The target is an HTH hxlR-type domain-containing protein from a Candidatus Bathyarchaeota archaeon: MLTKKEKSRNIGIFGKSFVIEILEAVSEKPRRFVDLKEHCPNDKTRTDRLRSLKKNGLLKSIIIEVKGQSFIHYAITEKGEKALNLLQQLEAMTQT

The starting binder is a nanobody, numbered sequentially along its chain: QVQLVESGGGLVQAGGSLRLSCAASGSSISLYTVGWYRQAPGKQRELVAAIKYSGLTKYADSVKGRFTLSRDNAKNTVYLQMNSLKPEDTAVYYCNVKRDGSYWGQGTQVTVSS

Predicted starting complex, target first:
């Protein structure tokens, strides 16, 4: 029976679907969970990606007041910006 | 609404330095991309430098290594330090903030004499 977590090189997050799209969106401006539906439509997938990106220090949660109410937004970190730049370079190497 | 006021422009000899300021009022600009653009007579406005809310900066190739963009969130102000100025840097410099639209300042003239 395989375990749910196997040790390997810690780059697996970068191969998962929608990671580039999410990082691009939050690099533009901080975004709420619902605002990211356009970039990663499935709620369970979006939750998993955001959790993993935060765990790896590529995103952080911040609180932004909108019309007197506070909402959680996801913001890219400097580490996340560097990762996004590298991912875009890798993507460009495989484009025709 | 946000209002942007540029300052720090002037006449300087080639090789000299100037520091431009973009002071914002009305609301905080700390979570938005702030850019400096310039427009020389008869030319289109071009991006000089931009700073994202993340702290990431981007520079036009013509100014890399000479210009430095920084942000002071406590003063709601963005600075463009311009070193090793050349006559080609002569232009009106505009501050821009991207929010739910673009907001522009009135511009500040930079003139670099040979």
């Amino acid at each position: 029976m395989l375990t749910k977590k196997e040790k390997s090189r810690n780059i697996g997050i970068f191969g998962k679907s929608f990671v580039i799209e999410i990082l691009e969106a939050v690099s533009e401006k901080p975004r709420r969970f619902v605002d990211l539906k356009e970039h990663c439509p499935n709620d369970k997938t979006r939750t998993d990606r955001l959790r993993s990106l935060k765990k790896n220090g590529l995103l952080k949660s911040i609180i932004i007041e909108v019309k007197g109410q506070s909402f959680i937004h996801y913001a890219i970190t400097e580490k996340g910006e560097k990762a996004l730049n590298l991912l875009q370079q890798l993507e460009a190497m495989t484009q025709t | 609404q946000v209002q942007l006021v540029e300052s720090g422009g002037g006449l300087v000899q080639a090789g000299g330095s100037l520091r431009l300021s973009c002071a914002a009022s009305g609301s905080s600009i700390s979570l938005y991309t702030v850019g400096w653009y310039r427009q020389a007579p008869g030319k289109q406005r071009e991006l000089v430098a931009a700073i994202k809310y993340s702290g990431l900066t981007k520079y036009a190739d013509s100014v890399k290594g000479r210009f430095t963009l920084s942000r002071d969130n406590a003063k709601n102000t963005v600075y463009l330090q311009m070193n090793s100025l050349k006559p080609e840097d002569t232009a009106v410099y505009y501050c821009n903030v991207k929010r739910d639209g673009s907001y522009w300042g009135q511009g500040t003239q930079v003139t670099v004499s040979s």

The target's site combines helix residues V26, S27, E28, E78, E81, K82 and N85, strand residues I62, I64 and Y74 to I76, and loop residues K29, P30 and T77. Every structure and binding effect here comes from computation rather than measurement. Replacements are always in the binder, and each mutant is compared with the parent sequence, the best design so far.

Consider L31V/Y53Q. Does it raise, lower, or preserve predicted binding?

Result: It lowers it sharply. In the parent sequence, L31 in CDR1 rests against the target's I64. Y53 in CDR2 hydrogen-bonds to the target backbone at V26 and I76 and lies against K29, P30 and A75. The mutant has no reliable pose, perhaps because both new side chains fall short.

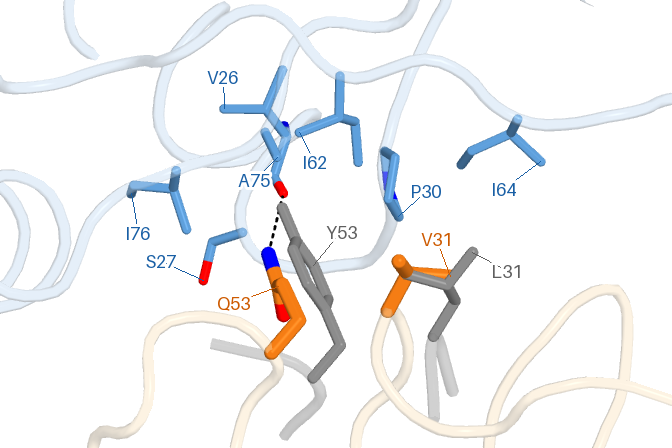
L31V/Y53Q near target V26, I64 and I76, with old side chains gray, new ones orange and target residues blue. In every panel, a dashed line is a polar contact in that particular model; some don't hold up in repeat predictions, and the text doesn't count them.

What about Y53Q/L56I? Is it worth making?

Result: Probably not; binding is predicted to fall steeply. L56 in CDR2 normally leans on the target's E81. Isoleucine branches closer to the backbone and glutamine lacks a ring, so either could spoil the fit, and no convincing complex emerges.

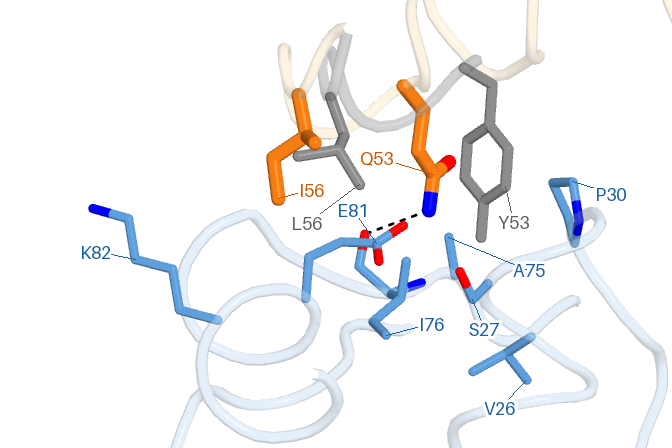
Y53Q/L56I near target V26, I76 and E81.

Is L31A/Y53D predicted to bind worse than the parent sequence?

Result: Yes, much worse, with no dependable placement. Alanine probably cannot reach the target's I64, while aspartate puts a short, charged group where a broad ring sat.

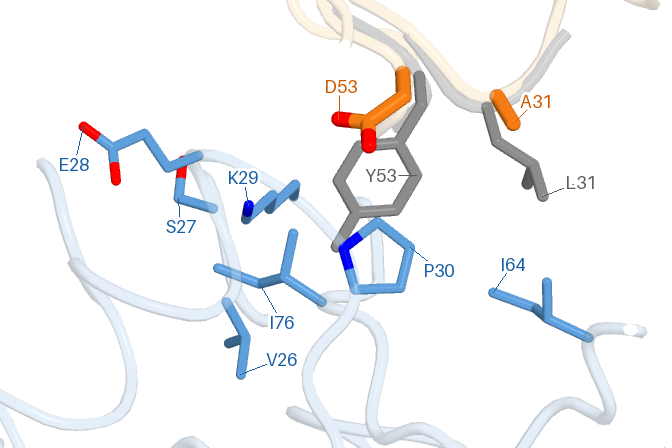
L31A/Y53D laid onto the parent's pose, near target V26, P30 and I64.

Is Y53F/S54D a stronger binder in the prediction?

Result: No, it is weaker, and its pose is uncertain. Phenylalanine lacks the hydroxyl that presumably bonds to the target backbone. S54 in CDR2 hydrogen-bonds to the target's E81, which an aspartate may instead repel.

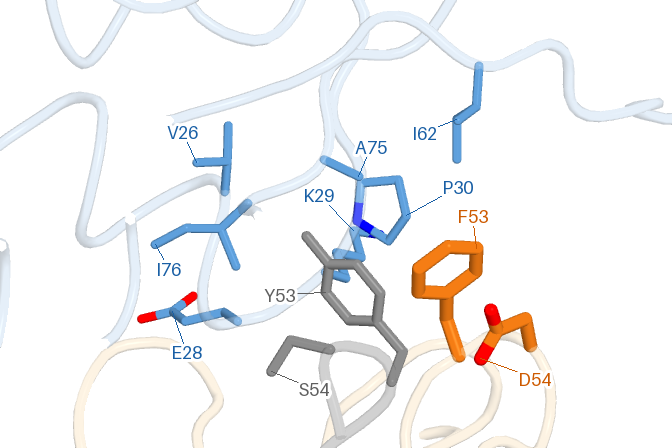
Y53F/S54D near target V26, P30 and I76.

If we make L31V/Y53E, do we expect to lose affinity?

Result: Yes, predicted affinity falls a long way, and no clear pose remains. Glutamate could in principle pair with the target's K29, but it supplies neither a ring nor a hydrogen-bond donor. Valine may also loosen the contact with I64.

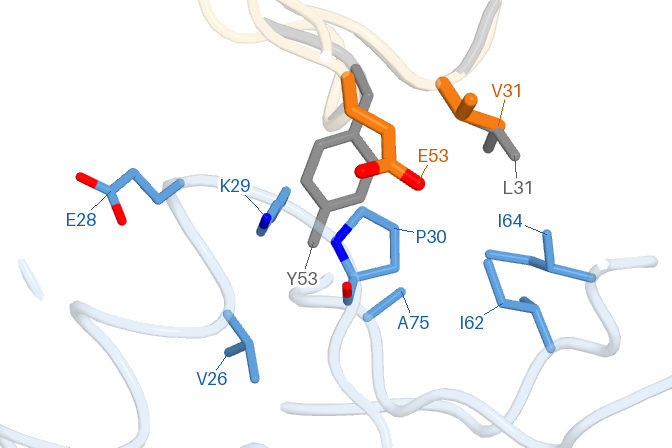
L31V/Y53E laid onto the parent's pose, near target K29, P30 and I64.

Consider L31I/S54D. Which way does predicted binding move?

Result: Far down, with no trustworthy pose even though Y53 stays. A reshaped side chain against the target's I64, or a negative charge beside its E81, could be responsible.

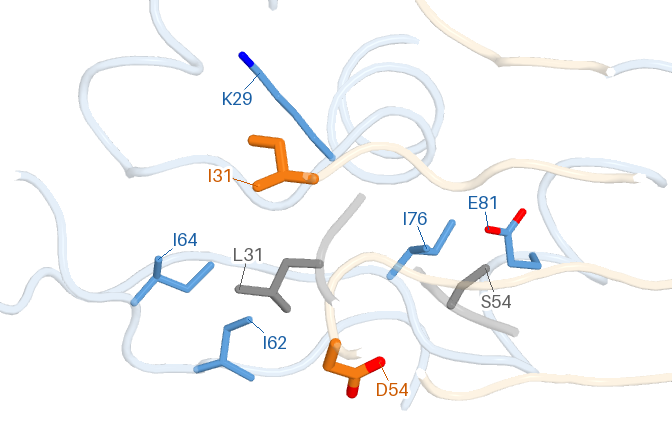
L31I/S54D near target I64 and E81.

Would L31I/Y53F be worth making?

Result: Probably not; a large loss of binding is predicted. Both replacements look conservative, yet the binder finds no settled position. Similar hydrophobicity may not make up for altered branching near the target's I64 and a missing hydroxyl near its backbone.

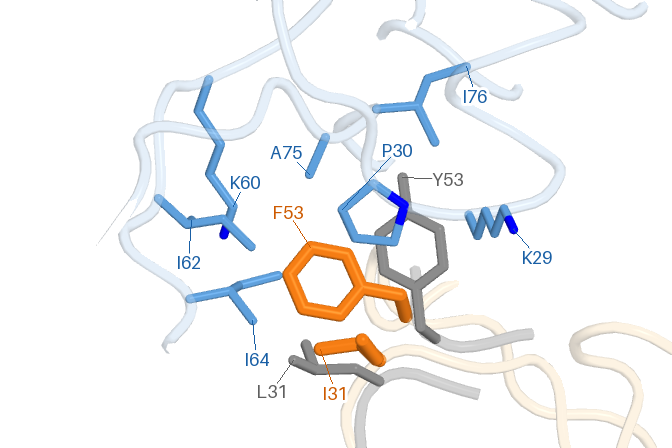
L31I/Y53F near target P30, I64 and I76.

Does T33N/R99A bind worse than the parent sequence in the model?

Result: No, it is better. T33 in CDR1 only grazes the target's E28, whereas N33 hydrogen-bonds to the backbone of S27 and E28, plausibly because its amide reaches farther. In CDR3, R99 has no steady contact and A99 merely brushes K29.

Elsewhere, binder K52 in CDR2 settles against E81 and Y53 against V26 and I76, while S54 eases away from E81. The new hydrogen bonds are an attractive explanation, but neither replacement is tested alone. This mutant becomes the parent sequence.

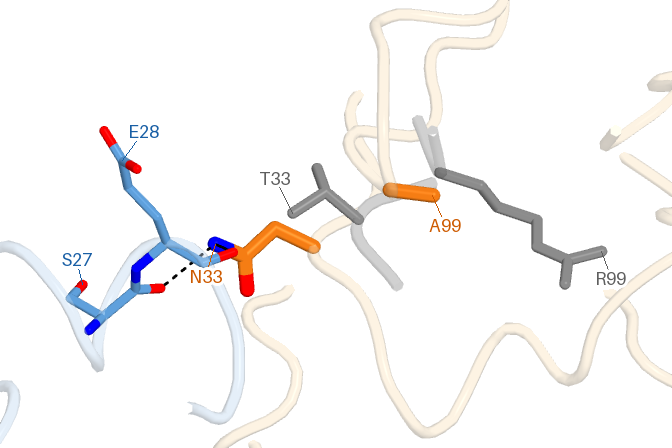
T33N/R99A near target S27 and E28.

Is Y53I/S54H expected to be a stronger binder?

Result: No, a far weaker one, without a credible pose. Isoleucine cannot reproduce tyrosine's side-chain hydrogen bonds. Histidine may crowd the spot where S54 now lightly touches the target's I76, T77, E78 and E81.

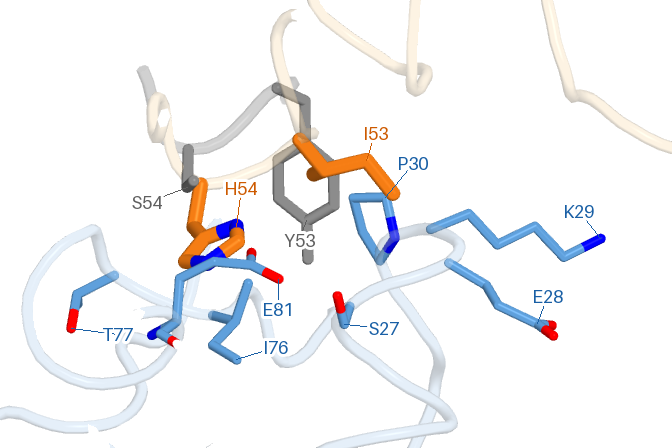
Y53I/S54H laid onto the parent's pose, near target P30, I76 and E81.

If we make N33G/Y53F, does predicted affinity suffer?

Result: Yes, heavily, and the pose becomes unreliable. Losing both the amide and the hydroxyl probably removes the grip these positions have on the target backbone at V26, S27, E28 and I76.

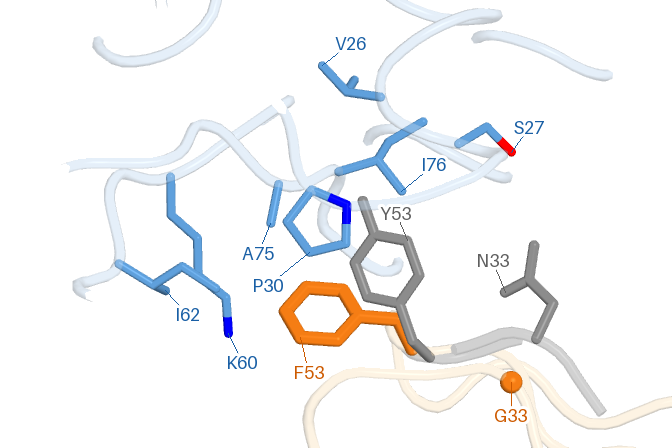
N33G/Y53F near target V26, S27 and I76.

Consider S54N/L56N. Is predicted binding raised, lowered, or preserved?

Result: It is greatly lowered, with no well-defined complex. L56 in the parent sequence lies along the target's E78 and E81. Glutamates have nonpolar stems, which may suit leucine better than asparagine, and the extra bulk at 54 could also interfere.

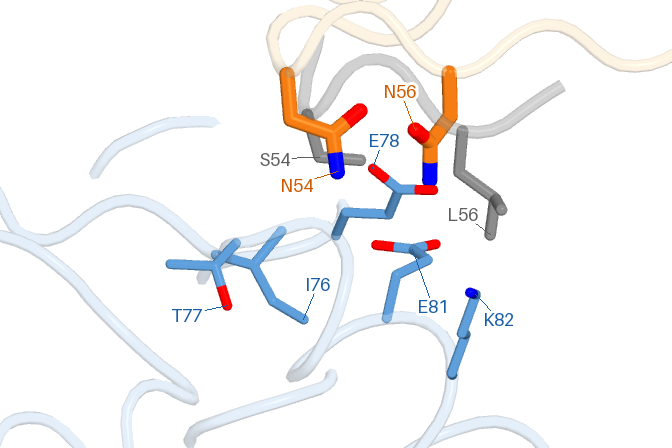
S54N/L56N near target T77, E78 and E81.

How about Y53F/S54T? Is it worth it?

Result: Probably not; binding is expected to drop sharply, and the placement is doubtful. Threonine keeps serine's hydroxyl but adds a methyl near the target's I76 and T77. Phenylalanine again keeps the ring without its hydrogen-bonding tip.

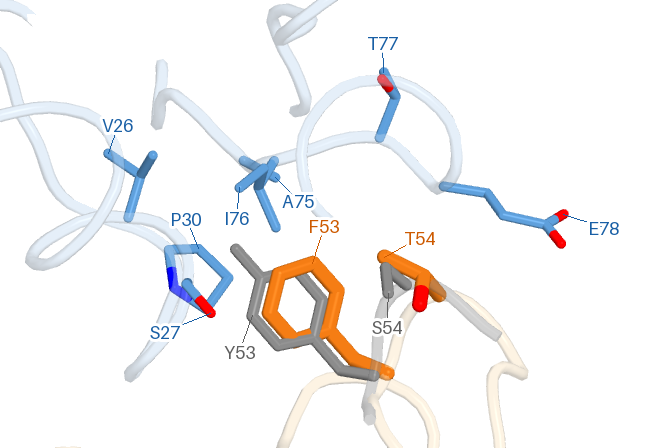
Y53F/S54T near target V26, I76 and T77.

Is N33G/L56R a worse binder by prediction?

Result: Yes, far worse. Arginine might seem a natural partner for the target's E78 and E81, but no reliable pose supports that pairing. The target's nearby K82 could repel it, or losing the N33 hydrogen bonds could outweigh any benefit.

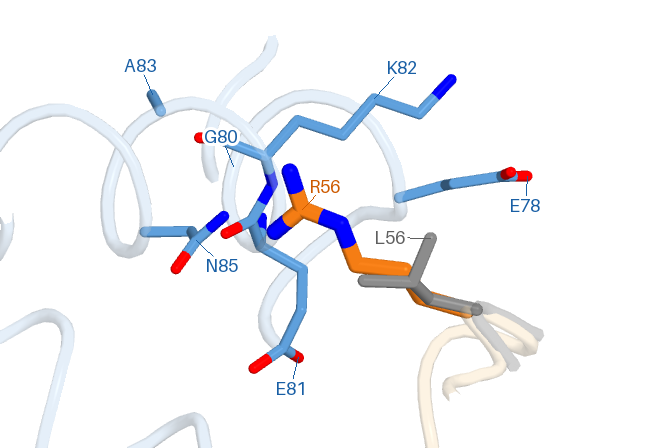
L56R laid onto the parent's pose, near target E78, E81 and K82.

Does the model make S54Q/D100E a stronger binder?

Result: No, it is weaker. Q54 gains a hydrogen bond to the target's E81, and E100 in CDR3 skims K29 just as D100 does. These contacts do not explain the loss, and they show that an added hydrogen bond need not improve a design.

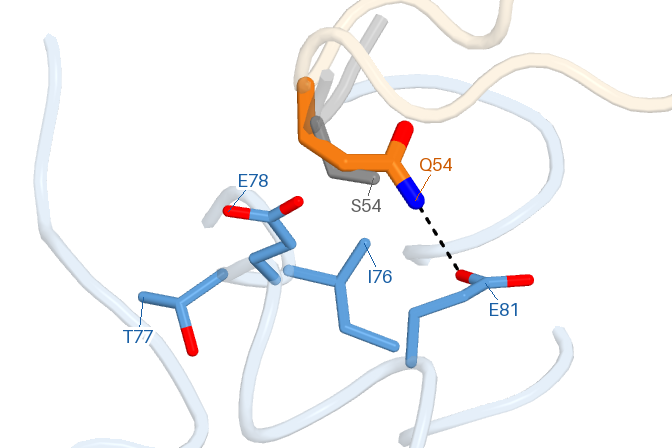
S54Q near target I76, T77 and E81.

If we make K52R/G101R, should we expect to lose affinity?

Result: No, we are predicted to gain it. K52 already hydrogen-bonds to the target's S27 and forms a salt bridge with E81. R52 keeps both, adding a bond to the S27 backbone and a salt bridge with E28. Its broad guanidinium group seems well suited to spanning these glutamates.

Position 101 in CDR3 has no steady target contact before or after, although an indirect contribution remains possible. Both replacements pass into the parent sequence.

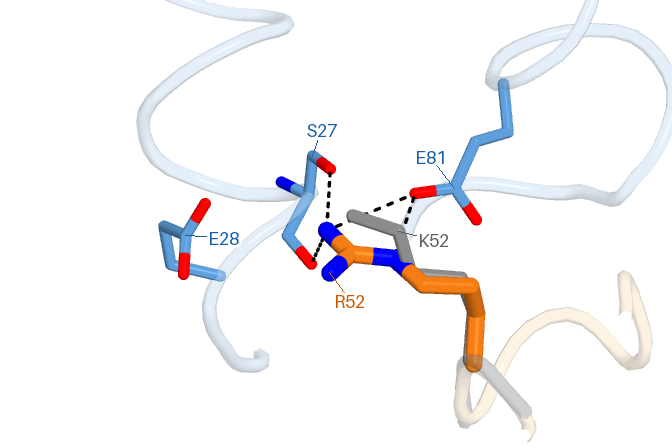
K52R near target S27, E28 and E81.

Consider R52K/Y53S. What happens to predicted binding?

Result: It falls drastically, leaving no dependable pose. Lysine probably gives up the bridge to the target's E28, and serine is too short to stand in for tyrosine. Since earlier parent sequences dock with K52, suspicion falls mainly on Y53S.

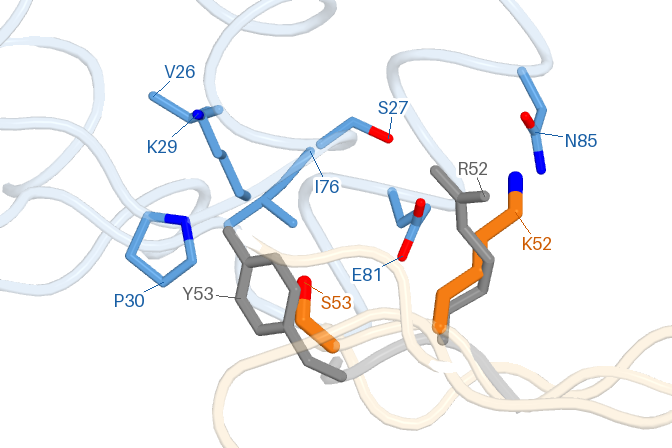
R52K/Y53S laid onto the parent's pose, near target S27, P30 and E81.

And R52K/Y53R, is that worthwhile?

Result: Probably not; predicted binding is far poorer and the pose unresolved. Arginine at 53 has length and hydrogen-bond donors, but it may fit poorly against the target's P30 and brings positive charge near K29. Lysine at 52 may add to the loss.

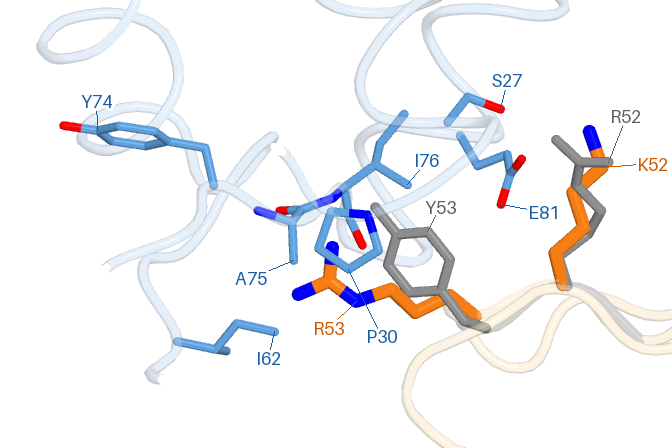
R52K/Y53R laid onto the parent's pose, near target S27, P30 and I76.

The best design overall carries T33N/K52R/R99A/G101R. It is predicted to bind far better than the starting nanobody, with moderate confidence in the modelled interface.

Its sequence is: QVQLVESGGGLVQAGGSLRLSCAASGSSISLYNVGWYRQAPGKQRELVAAIRYSGLTKYADSVKGRFTLSRDNAKNTVYLQMNSLKPEDTAVYYCNVKADRSYWGQGTQVTVSS

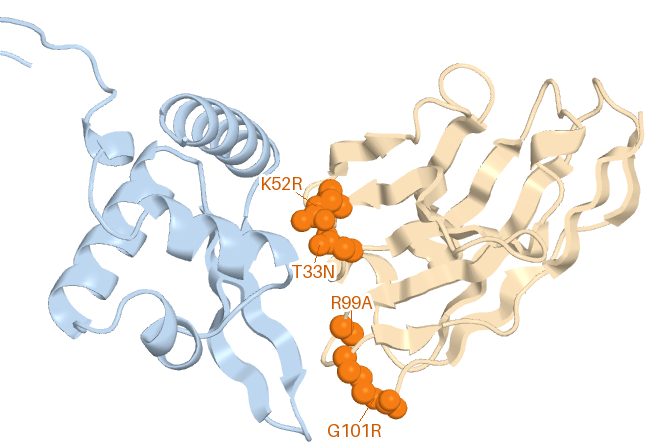
The final complex, with the target pale blue, the binder pale orange and side chains that differ from the start as orange spheres.

So what does this target want from a binder? The predictions favor an interface carried by CDR2 with help from CDR1. At binder position 53 they favor tyrosine, with a ring to cover the target's V26, K29, P30, A75 and I76 and a hydroxyl to reach its backbone. They favor arginine at 52 to engage S27, E28 and E81, and asparagine at 33 to bond with the backbone of S27 and E28.

Around this core, they favor leucine at 31 against I64 and leucine at 56 along E78, E81 and K82. A small serine suits 54, where in the final model it nestles against I76 and T77 and hydrogen-bonds to E81. The CDR3 replacements add little direct contact.

The predictions argue against replacing Y53, even with phenylalanine, enlarging or acidifying 54, swapping either leucine, or trimming 33 to glycine. Because every mutant carries a pair of replacements, these preferences for single positions remain inferences.